Side-chain changes in a nanobody designed against an anti-anti-sigma factor

The target is an anti-anti-sigma factor from Pseudomonadota.

Target sequence: MPLVVTRDEDAGELIIRVTGQFDFGLHRDFRDAYRDASDVKRFVVDLQETDYMDSSALGMLLLLREHAESNVAQVELRNVRGELERILRIANFHQLFPMRG

Starting nanobody, numbered sequentially along the chain: QVQLAETGGGLVQPGGARTLSCAASESIRSMILLGWYRQAPGKPRELVAEISRRGITFYGDSLKGRFTISRDNAANTVNLQMNNLAPEDTALYYCNAERKVNGRSPEYWGQGTQVTVSS

All structures and outcomes below are computed predictions, and none has been tested experimentally.

Design 1 changes the binder's I to Y at position 56, in CDR2, and E to Q at position 107, in CDR3. Predicted binding is essentially unaffected relative to the starting design. I56 lies against target L62 and E66, whereas Y56 keeps only L62. Neutral Q107 gives up the glutamate's salt bridges to target R28 and R35. Elsewhere, binder Y37 loses its hydrogen bond to target R28, and binder R53 gains a backbone hydrogen bond to target E66. The salt bridges may be dispensable, or their loss may be offset. The starting design remains the current lead.

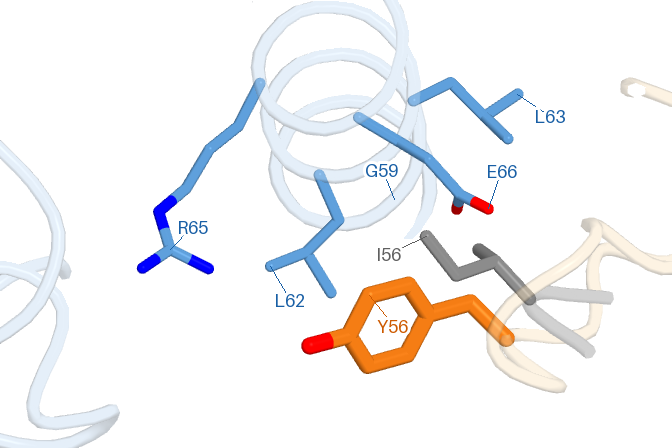
I to Y at position 56 near target L62, L63 and E66, with the old side chain gray, the new one orange and target residues blue. The close-ups each come from a single predicted structure, whose polar contacts are dashed; the text counts only contacts that most of the models share.

Design 2 changes L to R at position 33, in CDR1, and S to N at position 105, in CDR3. Predicted binding is greatly weakened relative to the current lead. L33 normally rests against target R31 and L63, while S105 hydrogen-bonds to target R35 and D36. The variant cannot be placed reliably on the target, so its contacts are unknown. An arginine may be repelled by target R31, but the effects of the two changes cannot be separated.

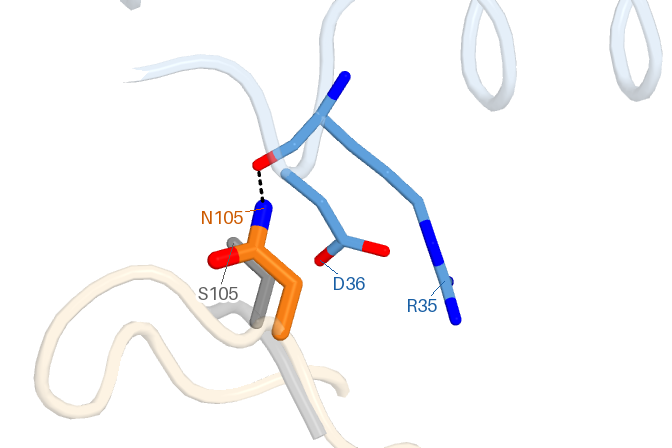
S to N at position 105, beside target R35 and D36.

For design 3, carrying S to Y at both position 52, in CDR2, and position 105, computed association is disfavored relative to the current lead. Y52 trades the serine's hydrogen bond to target E66 for bonds to target H27 and R31 and contact with L63. Y105 holds target R35 but loses D36. Binder L33 also leaves target L63, binder L47 leaves target H27, and binder E107 loses its salt bridge to target R28. The bulky rings may make their contacts at the expense of neighboring residues.

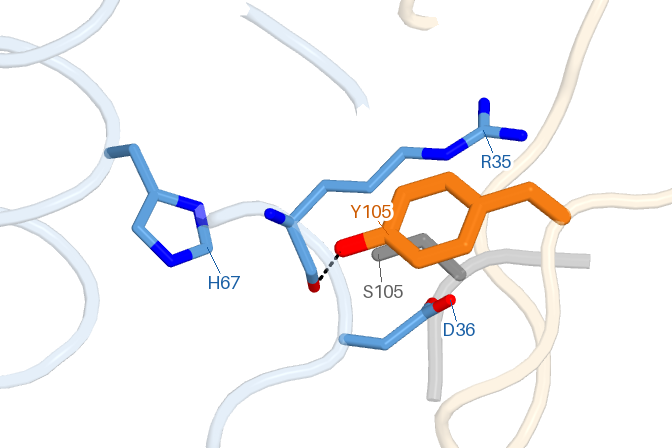
S to Y at position 105, with target R35, D36 and H67.

Under design 4's single change, I to N at position 56, predicted binding is about the same. The amide hydrogen-bonds to target E66, replacing the isoleucine's packing against target L62 and E66. A polar contact apparently compensates for the lost nonpolar one, and the current lead stands.

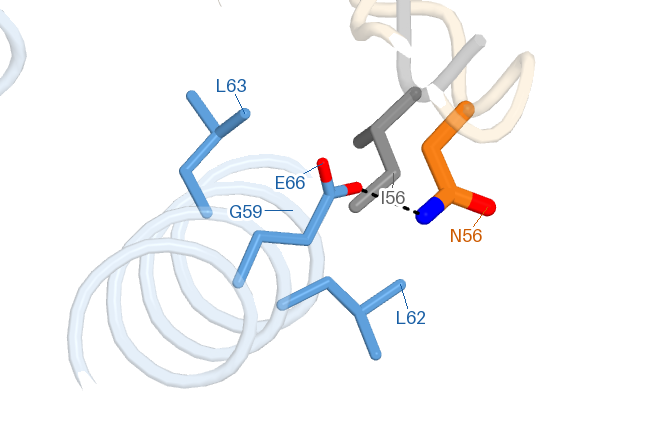
I to N at position 56, among target G59, L62, L63 and E66.

Design 5 changes I to L at position 56, and predicted binding is improved relative to the current lead. Leucine keeps target L62 and exchanges E66 for L63. Branching one carbon farther from the backbone, it plausibly fits this pair of helical leucines more readily than isoleucine does. Design 5 becomes the current lead.

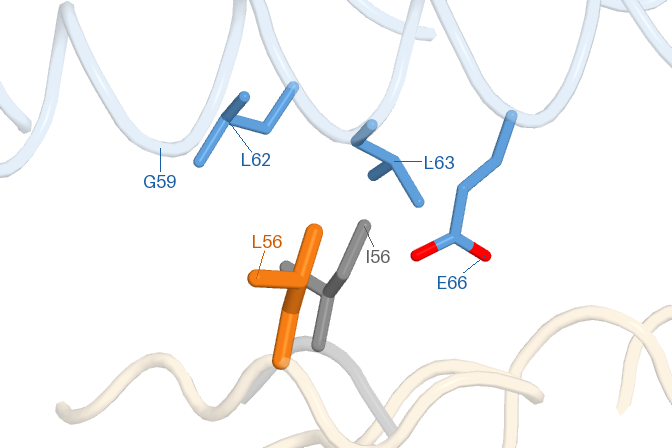
I to L at position 56, facing target L62, L63 and E66.

For design 6, carrying L to I at position 56 and S to T at position 105, modelled association is on par with the current lead. This time I56 reaches target L63 as well as L62 and E66. T105 preserves the serine's contacts and adds hydrogen bonding to target R35 and D36, while binder R53 and R54 gain backbone hydrogen bonds to target E66. These additions may offset the removal of leucine. Neither change is kept.

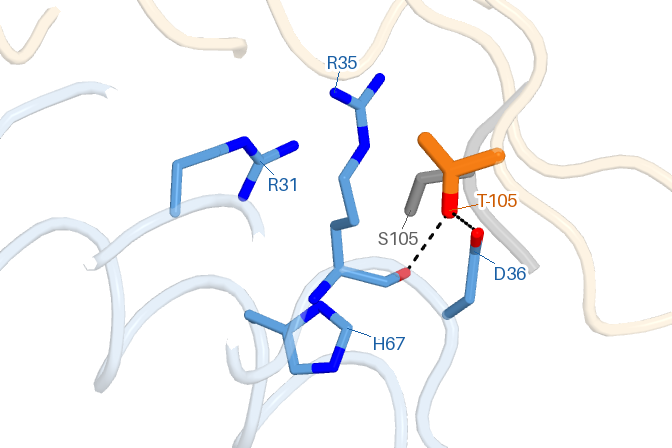
S to T at position 105, near target R31, R35 and D36.

Under the changes in design 7, L to P at position 33 and L to I at position 56, predicted binding is worse. Both leucines touch target L63 in the current lead. P33 keeps only target R31 and I56 only target L62, and binder F58 loses L63 too. Uncovering this hydrophobic side chain is a plausible cause, although neither change can be blamed alone.

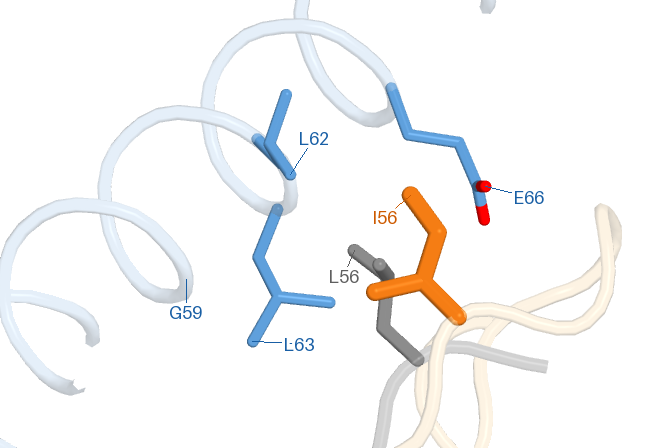
L to I at position 56, alongside target L62, L63 and E66.

Design 8 changes S to K at position 52 and R to H at position 54, both in CDR2. Predicted binding is sharply weakened relative to the current lead. S52 normally hydrogen-bonds to target E66, and R54 lies against E66 and forms a salt bridge with target E69. No dependable binding arrangement emerges for the variant. Lysine may crowd the serine's site, and the shorter, mostly neutral histidine may fail to engage E69.

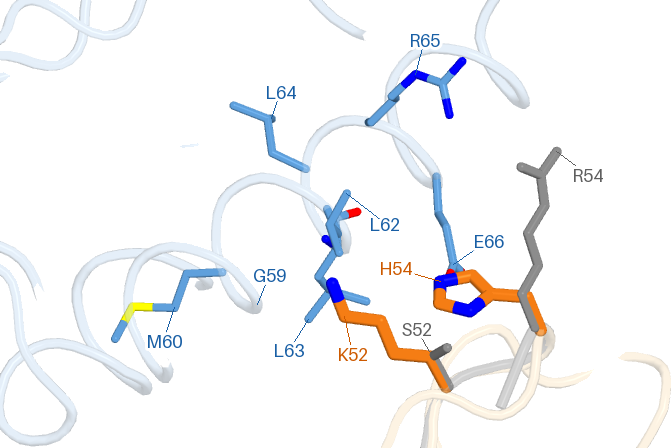
S to K at position 52 and R to H at position 54, overlaid on the earlier design's pose near target L62, L63, R65 and E66.

For design 9, carrying K to L at position 100 and R to K at position 104, both in CDR3, computed association is favored over the current lead. L100 touches target S70, as the lysine did. K104 settles against target D36 and S38, whereas the arginine only grazed target R35 and D36. Binder I32 gains contact with target H67 and binder G103 a backbone hydrogen bond to target N71, although binder S105 loses its bond to target D36. The loop may sit better overall, and both changes enter the current lead.

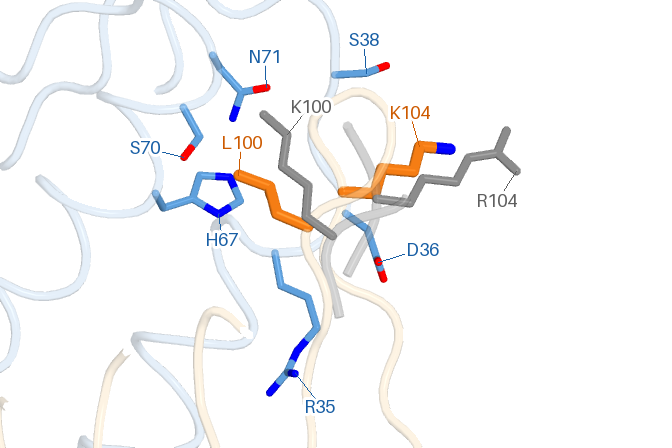
K to L at position 100 and R to K at position 104, with target D36, S38, S70 and N71.

Under design 10's change, R to I at position 54, predicted binding is worse. Isoleucine retains the packing and backbone hydrogen bond at target E66 but cannot form the salt bridge to target E69. This acidic stretch of helix appears to prefer a side chain with a polar tip that reaches E69.

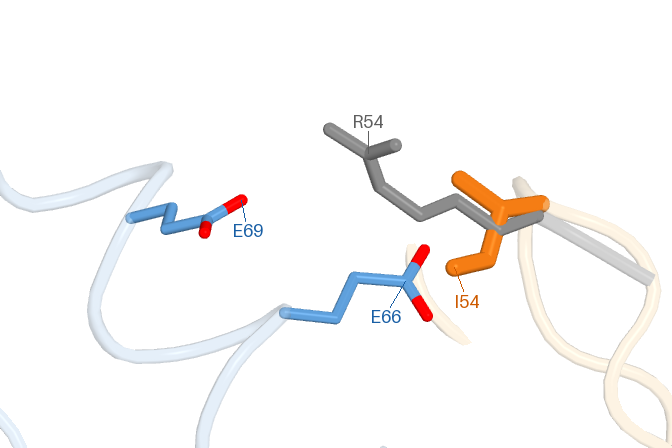
R to I at position 54, opposite target E66 and E69.

Design 11 changes E to L at position 98, in CDR3, and predicted binding is weakened relative to the current lead. The glutamate forms salt bridges with target R31 and R35, whereas leucine merely rests against R31. Binder E50 picks up a salt bridge to R31, but the contacts with target H67 and N71 gained in design 9 disappear. The result suggests that these arginines need an acidic partner at position 98.

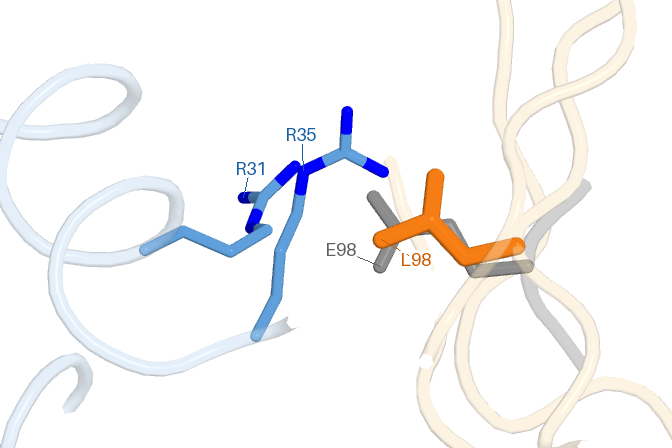
E to L at position 98, next to target R31 and R35.

For design 12, carrying I to P at position 32, in CDR1, and S to T at position 105, modelled association is favored over the current lead. P32 gives up the isoleucine's contact with target H67 and only brushes target R31 and E66. T105 keeps the serine's main-chain hydrogen bond with target R35. The contacts do not explain the gain, though proline might stiffen the loop. Both changes are carried forward.

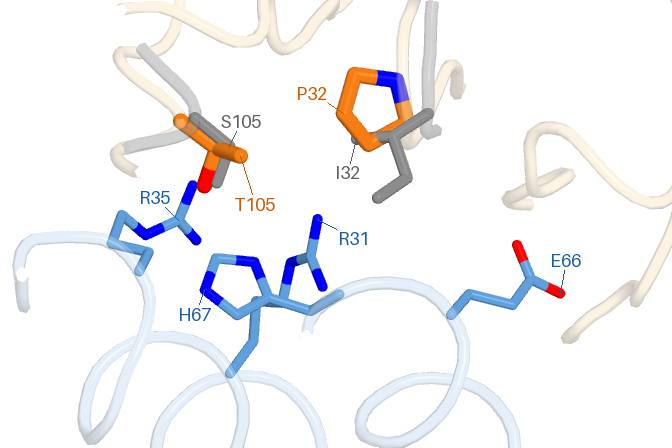
I to P at position 32 and S to T at position 105, with target R31, R35, E66 and H67.

Under the changes in design 13, K to Y at position 104 and T to I at position 105, predicted binding is much worse. Y104 keeps target D36 but loses S38. I105 lies against target R35, and its backbone hydrogen bond is to target D36 instead of R35. Binder L100 and G103 also lose target S70 and N71, respectively. Together, the bulkier, less polar residues may unseat CDR3 from this charged surface.

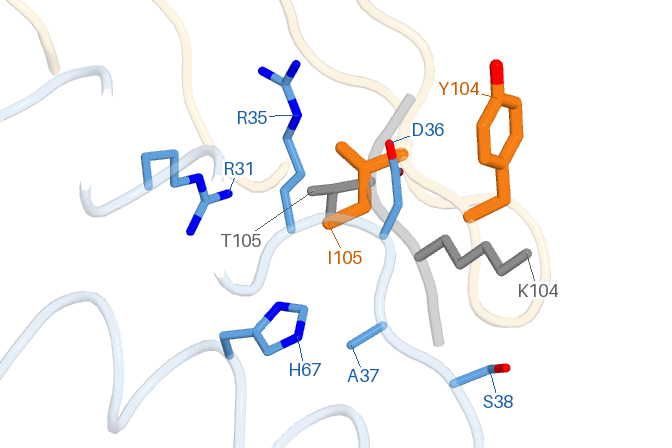
K to Y at position 104 and T to I at position 105, near target R35, D36 and S38.

Design 14 changes R to Q at position 54 and Y to H at position 59, both in CDR2. Predicted binding is essentially unchanged relative to the current lead. Q54 stays against target E66, adds a backbone hydrogen bond to it, and replaces the salt bridge to target E69 with a hydrogen bond. Either residue at position 59 scarcely reaches target F24. Set beside design 10, this suggests that a polar link to E69 can suffice without a charge. Neither change is kept.

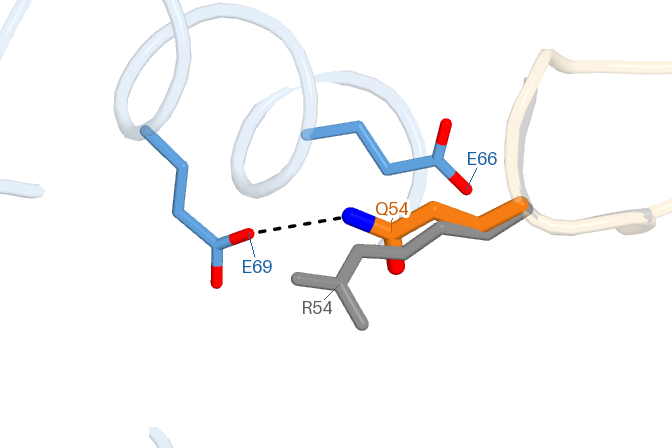
R to Q at position 54, facing target E66 and E69.

For design 15, carrying F to L at position 58, in CDR2, and L to K at position 100, computed association is favored over the current lead. F58 spans target H27, G59, M60 and L63, while the smaller L58 touches target H27 and S56. The restored K100 hydrogen-bonds to target N71 instead of resting on S70. Binder R53 gains a backbone hydrogen bond to target E66, although binder L33 leaves target L63. Better fit or the new polar bonds may outweigh the lost packing. Design 15 becomes the current lead.

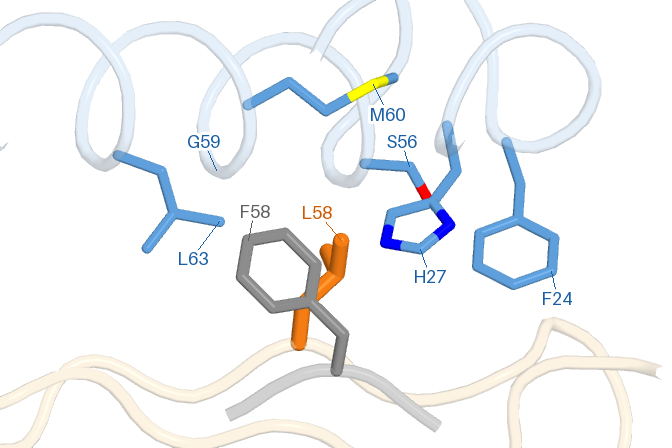
F to L at position 58, among target H27, S56, G59, M60 and L63.

Under the changes in design 16, L to I at position 56 and L to F at position 58, predicted binding is far worse. I56 trades target L63 for E66, and F58 leaves target S56 and regains G59, M60 and L63. Binder L33 recovers target L63, but binder R53 loses its bond to target E66. The contacts hardly account for so large a drop, but the two leucines appear to suit this helix better as a pair.

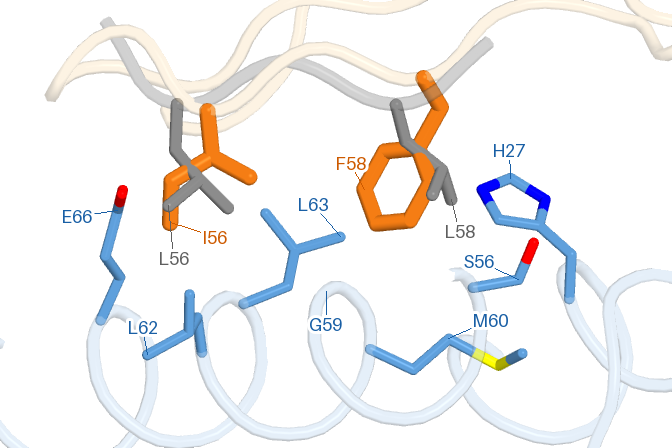
L to I at position 56 and L to F at position 58, with target H27, S56, M60, L62, L63 and E66.

Design 15 is the best overall, with a confidently modelled interface and predicted binding far better than at the start. It retains I to P at position 32, I to L at 56, F to L at 58, R to K at 104 and S to T at 105.

Final sequence: QVQLAETGGGLVQPGGARTLSCAASESIRSMPLLGWYRQAPGKPRELVAEISRRGLTLYGDSLKGRFTISRDNAANTVNLQMNNLAPEDTALYYCNAERKVNGKTPEYWGQGTQVTVSS

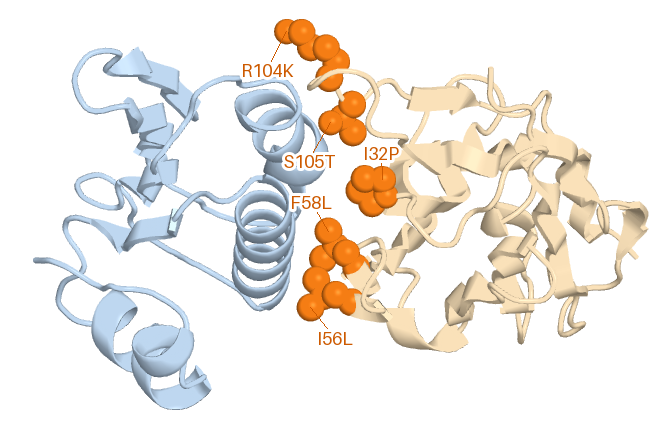
The final complex, with the target pale blue, the binder pale orange and side chains that differ from the start as orange spheres.

Against this target, the predictions favor leucine at binder position 56, over target L62 and L63, paired with leucine at 58, beside target H27. They favor an acid at binder position 98 for target R31 and R35, and a long polar side chain at 54 for target E69. Binder L33 against target R31, S52 bonded to target E66, and a small hydroxyl-bearing residue at 105 beside target R35 also appear worth keeping. Binder P32, K100 and K104 belong to the favored design, although none is tested alone. The predictions disfavor nonpolar replacements at binder positions 54 and 98 and, on evidence from paired changes only, arginine or proline at 33 and large side chains at 52 and 105.